# Designing a minibinder for cytochrome b562

The target is cytochrome b562 from Acinetobacter.

Target sequence: MKTVWFSALFLSCFGLSHLATAATLHDNMVTIATAYADFNKSTNANDASSALTKMRMAALDSKTSKPNKLKNQPDNSAPVKDYQAGLDQLVAEIDKTSGLVKANQLAQAKVEGKNLLNIRNENHKRFK

Starting binder sequence: SFLDEVEPLLESLFALAPMFGEEAIIEGLDAYFRSQGYSRRQRRLMLRRLREMFREWEREEEQQ

The predicted pose of the binder on its target:
């Protein structure tokens, strides 16, 4: 029940305010989190694939900007490349999960999808 | 409770902090949920809980 709730809370009020604007990094972060919830609550391949596509688009769009913490870093610097590599790892995991959905293996996709947000925990320090 | 209902989302946003930074997560949560019609009190409770998660994580790192 919680999964259906989170999707309803996030999608129903947001759509109209963004018709004319590009997504900000903040919007992309929220989209990743809410689409992950939509994926987990999905019960069919179409809904699962739609949620993963939203996650993928938000992750890729996040690569075109820098978090405020990295604003003073050159675009080709190691910290910015590491940020982009983390997003690349997320996209790769989304693609693996989406492949399982498209192969009609929704149950296995749900098992694989438990890794979606854990990809970078081992190698990152906490930010303030 | 309200916090119990939103805890999975807060945990997902917390998991994104290593990639995006804590400031970005906090700003995104407040801005988004203001647009979703959450009350000022609800948003403040969510932000307080998320900041507690960051402080708990920081304390755990200091104990290493």
């Amino acid at each position: 029940m919680k999964t259906v709730w989170f999707s309803a809370l996030f999608l129903s009020c947001f759509g109209l305010s963004h018709l004319a604007t590009a997504a900000t990094l903040h919007d992309n972060m929220v989209t990743i989190a809410t689409a992950y919830a939509d994926f987990n609550k999905s019960t069919n391949a179409n809904d699962a694939s739609s949620a993963l596509t939203k996650m993928r688009m938000a992750a890729l769009d996040s690569k075109t900007s820098k978090p405020n913490k990295l604003k003073n870093q050159p675009d080709n610097s190691a910290p910015v490349k590491d940020y982009q590599a983390g997003l690349d790892q997320l996209v790769a995991e989304i693609d693996k999960t989406s492949g399982l959905v498209k192969a009609n293996q929704l149950a296995q996709a749900k098992v694989e999808g438990k890794n979606l947000l854990n990809i970078r925990n081992e190698n990152h320090k906490r930010f303030k | 409770s309200f916090l119990d209902e939103v805890e999975p989302l807060l945990e997902s946003l917390f998991a994104l902090a290593p990639m995006f930074g804590e400031e970005a997560i906090i700003e995104g949560l407040d801005a988004y949920f203001r647009s979703q019609g959450y009350s000022r009190r609800q948003r403040r409770l969510m932000l307080r809980r998320l900041r507690e998660m960051f402080r708990e994580w920081e304390r755990e790192e200091e104990q290493q």

Every structure and binding effect discussed here is computed, and none is measured.

## Round 1: A24L and Y32Q

With A24L and Y32Q together, predicted binding suffers. In the binder's second helix, residue 24 trades contact with target M29 for H26, while glutamine 32 only grazes the target where tyrosine rested against F14 and V30. The binder also shifts. Neither mutation can be blamed alone, and the starting design remains the reference.

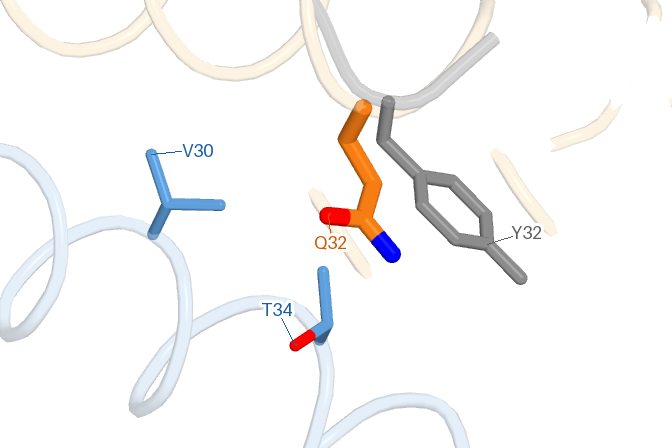
Y32Q near target V30 and T34, with the old binder overlaid on the new pose; the old side chain is gray, the new one orange and target residues blue. Each close-up shows one of several predicted models, with close polar atoms joined by dashes; some don't hold up in repeat predictions, and the text doesn't count them.

## Round 2: Y32M

Y32M is expected to leave binding about unchanged. Methionine loses target F14 but keeps V30, and the binder shifts much as before. A nonpolar chain seems an adequate substitute for the ring here, but the reference stays.

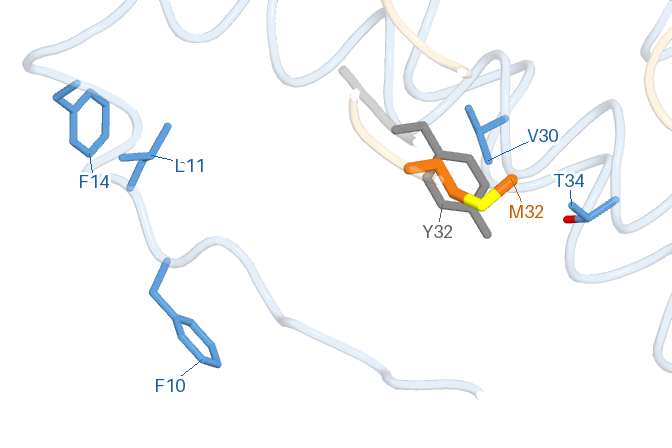
Y32M beside target F10, L11, F14, V30 and T34.

## Round 3: E61A

The E61A variant, set against the reference, is a roughly equivalent binder in the prediction. This third-helix glutamate has no steady contact, and alanine merely brushes target H124, so little seems at stake in this pose. We keep E61.

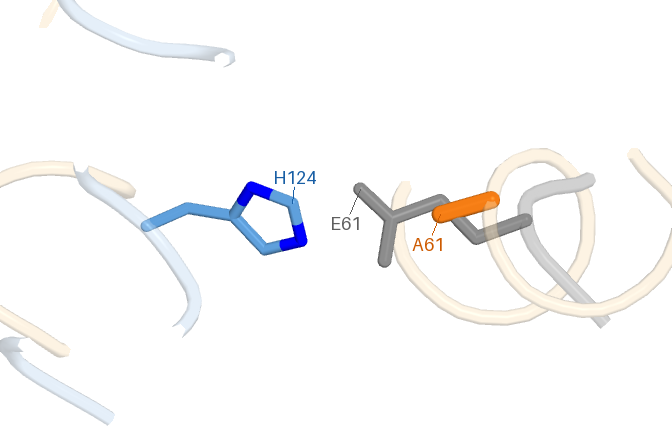
E61A near target H124, with the old binder overlaid on the new pose.

## Round 4: P8K

As for P8K, predicted binding suffers greatly. The proline, in the first helix, lies against target F6; with lysine, no reliable pose emerges. A flexible, charged chain may suit that aromatic neighbour poorly, or the helix may change shape. We keep P8.

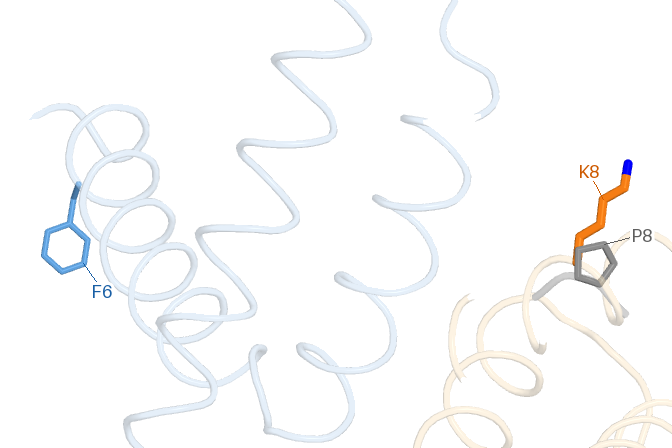
P8K beside target F6.

## Round 5: E5F and F20M

E5F and F20M together are expected to weaken binding sharply, leaving the binder's placement uncertain. Binder E5 only skims target W5 and F6, whereas binder F20 nestles among L25, M29, I32, S62 and Y83. Losing that ring is a plausible cause, but the pair does not isolate it. Both mutations are dropped.

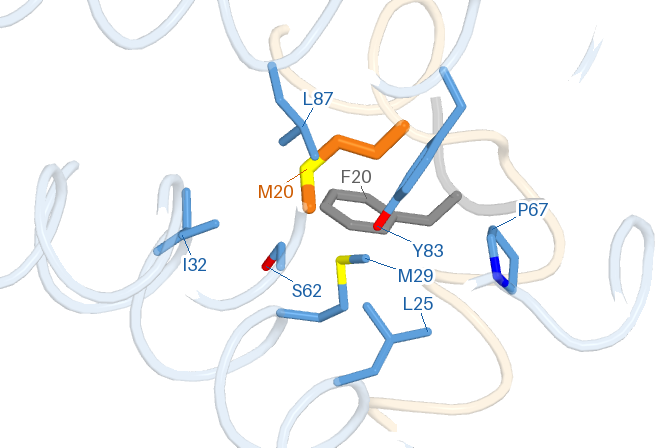
F20M among target L25, M29, I32, S62, P67, Y83 and L87.

## Round 6: L16I

The L16I variant is predicted to bind about as well as the reference. Leucine, in the first helix, touches target M29 and I32; in a shifted pose, isoleucine reaches I32, A33, Y36 and L116. Binder F20 meanwhile loses target L25. A branched hydrophobic residue of equal size appears acceptable, but L16 stays.

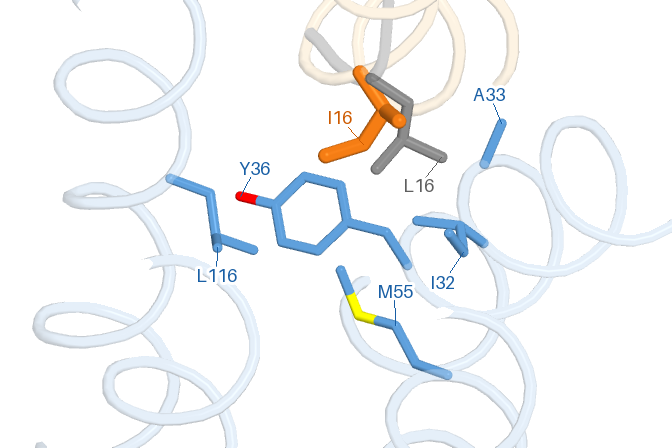
L16I among target I32, A33, Y36, M55 and L116, with the old binder overlaid on the new pose.

## Round 7: P18F

In the case of P18F, computed binding suffers. Proline sits against target H124, but phenylalanine finds no lasting partner. The pose shifts, and binder M19 loses target Y83 and L87. The compact proline probably helps seat this part of the first helix, and it stays.

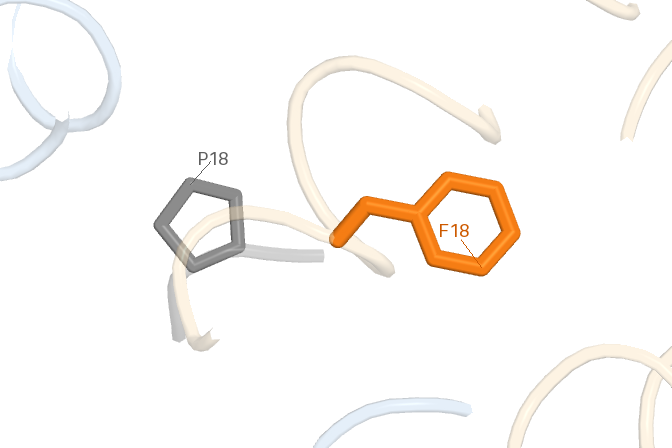
P18F, with the old binder overlaid on the new pose and no target residue near enough to draw.

## Round 8: E5Y

E5Y is expected to weaken binding. Glutamate grazes target W5 and F6, and tyrosine does no more with F6, T34 and K41. These faint first-helix contacts do not explain the loss. We keep E5.

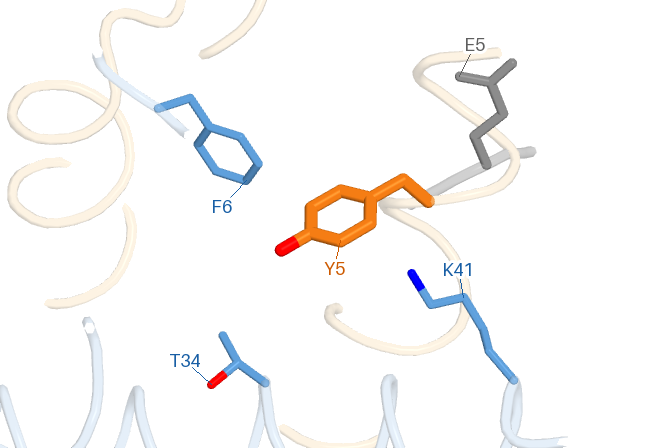
E5Y near target F6, T34 and K41, with the old binder overlaid on the new pose.

## Round 9: F14Y

Compared with the reference, the F14Y variant has about the same predicted affinity. Neither ring at this first-helix position holds a steady contact, so the added hydroxyl apparently matters little. Binder Y32 picks up target T34, but the reference is unchanged.

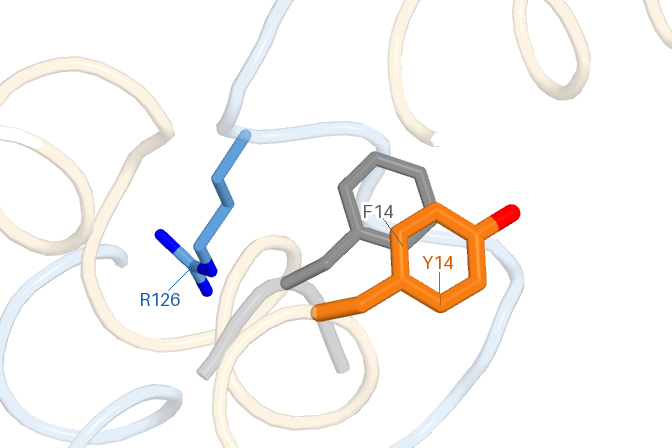
Binder F14Y near target R126.

## Round 10: L29F and F54H

With L29F and F54H, predicted binding improves greatly. Neither old residue has a steady contact. Now F29, in the second helix, lies across target M29, V30 and A33, while H54, in the third, brushes H124. The pose shifts, and the backbone of binder A15 hydrogen-bonds to target R120.

A broad ring covering a nonpolar patch is an appealing explanation, though neither mutation is tested alone. Both enter the new reference.

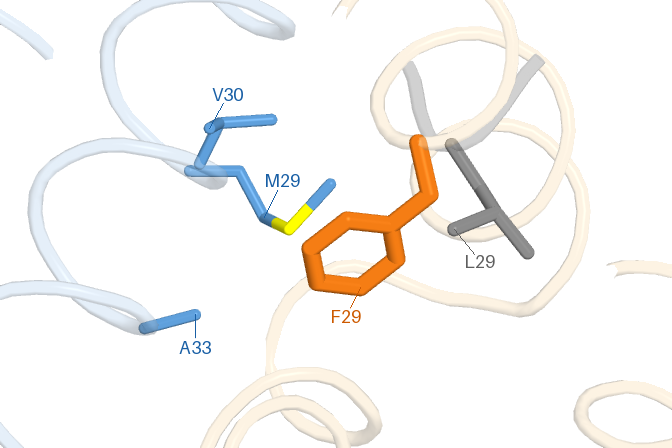
Binder L29F against target M29, V30 and A33.

## Round 11: M19V

M19V is expected to weaken binding severely. From the first helix, methionine reaches target L87, L90, R120 and N123; valine retains only R120. Binder P18 also loses target R120. Valine is hydrophobic too, so the likely problem is its short, branched shape. We keep M19.

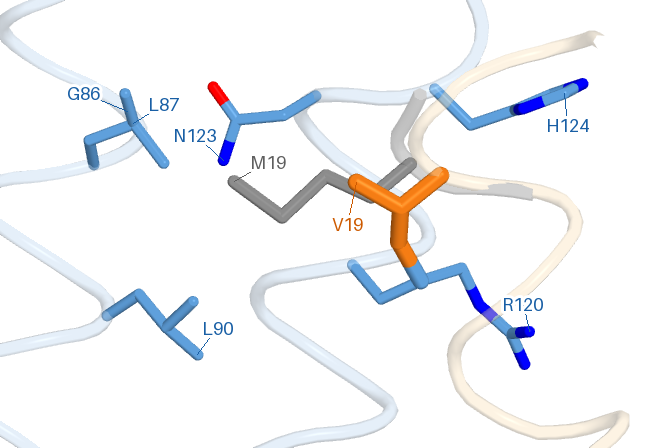
M19V among target G86, L87, L90, R120, N123 and H124.

## Round 12: L16Q and Y32F

The variant with L16Q and Y32F is predicted to bind far more weakly than the reference and has no dependable pose. Binder L16 now sits among target I32, Y36, L116 and L117, while binder Y32 covers V30 and T34. Burying a polar amide at position 16 could be costly, but the lost hydroxyl at 32 cannot be excluded. Neither mutation is kept.

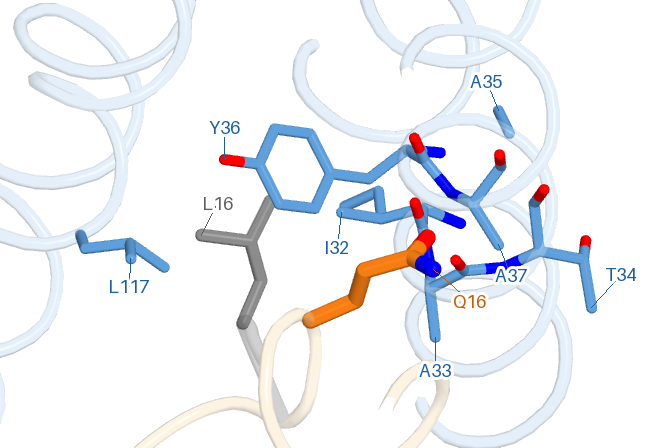
L16Q near target I32, A33, T34, A35, Y36, A37 and L117, with the variant overlaid on the earlier design's pose.

## Round 13: S35R

As for S35R, predicted binding is essentially unaffected. Serine, in the second helix, has no steady partner, whereas arginine forms a salt bridge with target D27. Competition from water may offset the attraction between these charges. The reference stays.

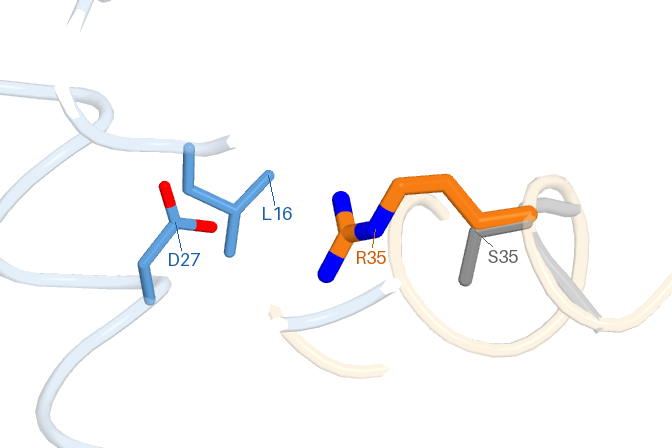
S35R near target L16 and D27.

## Round 14: L16Y

L16Y is expected to weaken binding drastically. Leucine fits among target I32, Y36, L116 and L117, but tyrosine yields no trustworthy pose. Its rigid ring and polar tip are probably too much for this hydrophobic pocket, so L16 stays.

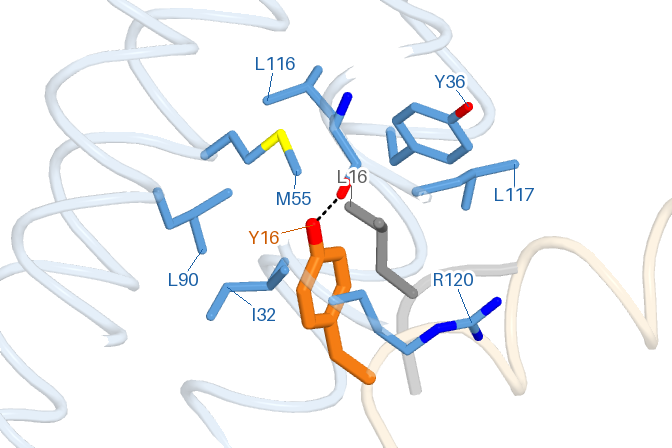
L16Y among target I32, Y36, M55, L90, L116, L117 and R120.

## Round 15: L9E

Set against the reference, the L9E variant is a stronger binder in the prediction. Neither side chain at this first-helix site touches the target steadily. Elsewhere, binder A17 gains target M29 and binder E23 gains N68. Glutamate may suit an exposed position better, but its own contacts offer no explanation. This variant becomes the reference.

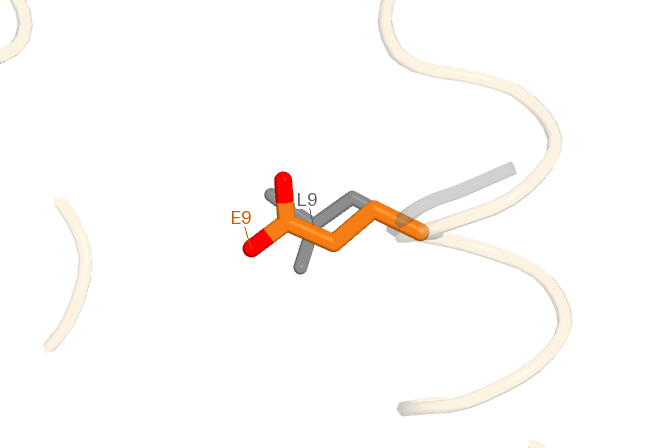
L9E, with no target residue near enough to draw.

## Round 16: S35R

With S35R on the reference that carries E9, predicted binding suffers. Arginine again replaces an unengaged serine and pairs with target D27, and binder E9 pairs with target K41. However, binder L13, L16 and A17 lose target A33, I32 and M29, respectively. As in round 13, the salt bridge brings no net gain, and here lost packing may tip the balance. We keep S35.

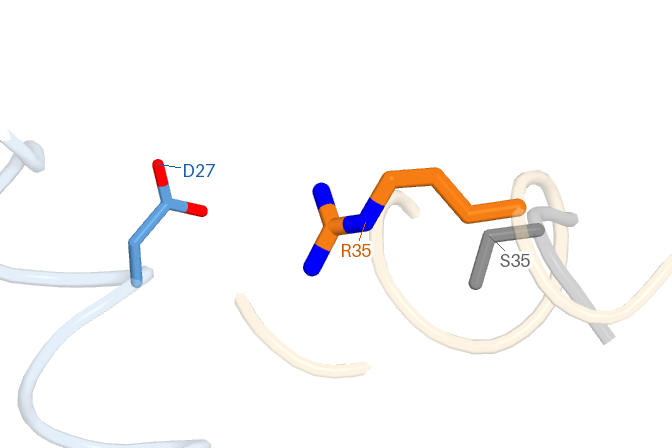
S35R beside target D27.

## Round 17: L16G

L16G is expected to weaken binding greatly. Where leucine fills the pocket, glycine only skims target I32, A33, Y36 and R120, and binder F20 loses target L87. Removing the side chain probably leaves a cavity and may loosen the helix. The reference stands.

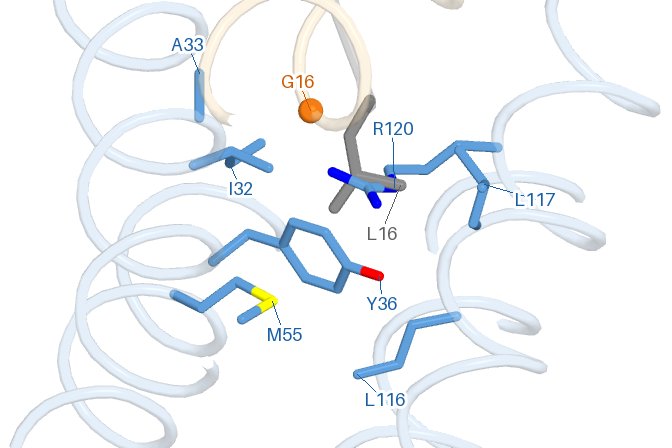
L16G among target I32, A33, Y36, M55, L116, L117 and R120.

## Round 18: L16M

The L16M variant is predicted to bind more weakly than the reference. Methionine keeps target I32, Y36 and L116 but exchanges L117 for R120, while binder F20 loses target L25. Alongside the tolerated isoleucine, this suggests that the pocket prefers a compact, branched shape as well as hydrophobicity. We keep L16.

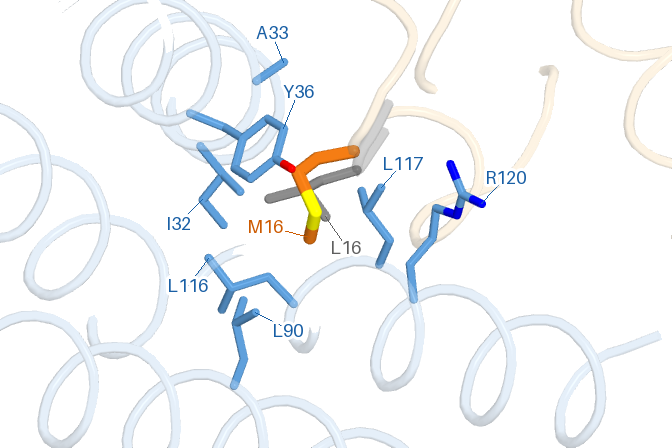
L16M among target I32, A33, Y36, L90, L116, L117 and R120.

## Round 19: W57Y

In the case of W57Y, computed binding improves. Both third-helix rings rest against target R120 and H124 and hydrogen-bond to N121. The difference lies nearby: binder E61 leaves target N121, settles against H124, and hydrogen-bonds to H124 and the K125 backbone. The smaller ring may allow this closer fit, and the mutation is kept.

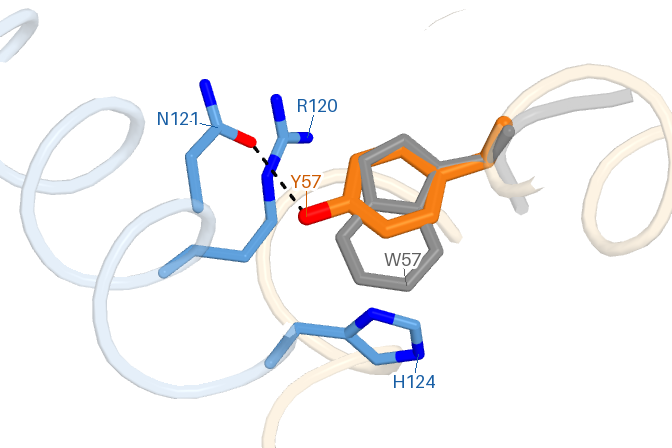
W57Y beside target R120, N121 and H124.

## What this target wants

The best design carries L9E, L29F, F54H and W57Y. It is predicted to bind far better than the start, with a confidently modelled interface.

Final binder sequence: SFLDEVEPELESLFALAPMFGEEAIIEGFDAYFRSQGYSRRQRRLMLRRLREMHREYEREEEQQ

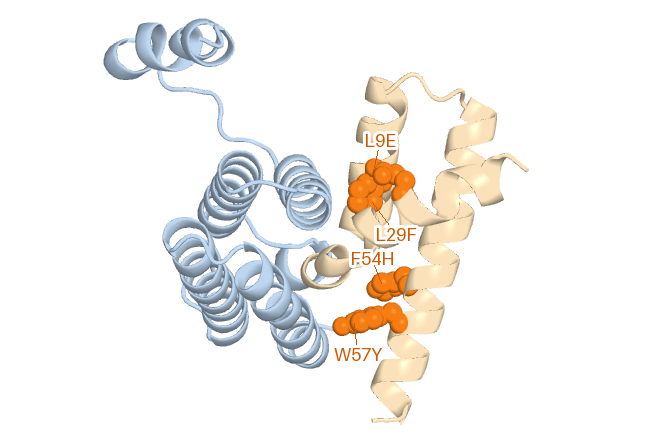
The whole final complex, with the target pale blue, the binder pale orange and side chains that differ from the start as orange spheres.

The predictions favor a hydrophobic anchor at the end of the binder's first helix. Position 16 needs a medium, branched side chain against target I32, Y36, L116 and L117: leucine, or isoleucine as tolerated in the starting design. Position 18 favors compact proline beside target H124, and position 19 needs methionine's reach toward L90 and N123. Binder F20 fills the space by target L25, M29, I32 and L87, although it is never changed alone.

In the second helix, the predictions favor F29, introduced together with H54, over target M29, V30 and A33. In the third, they favor tyrosine over tryptophan at 57, beside target R120, N121 and H124, with binder E61 and E62 pairing with target K128. Glutamate is preferred to leucine at binder position 9, despite making no steady contact.

The computed results argue against glycine, tyrosine or methionine at binder position 16, valine at 19, phenylalanine at 18, lysine at 8 and tyrosine at 5. They also give no reason to add arginine at 35 for a salt bridge, especially where hydrophobic packing is lost along with it.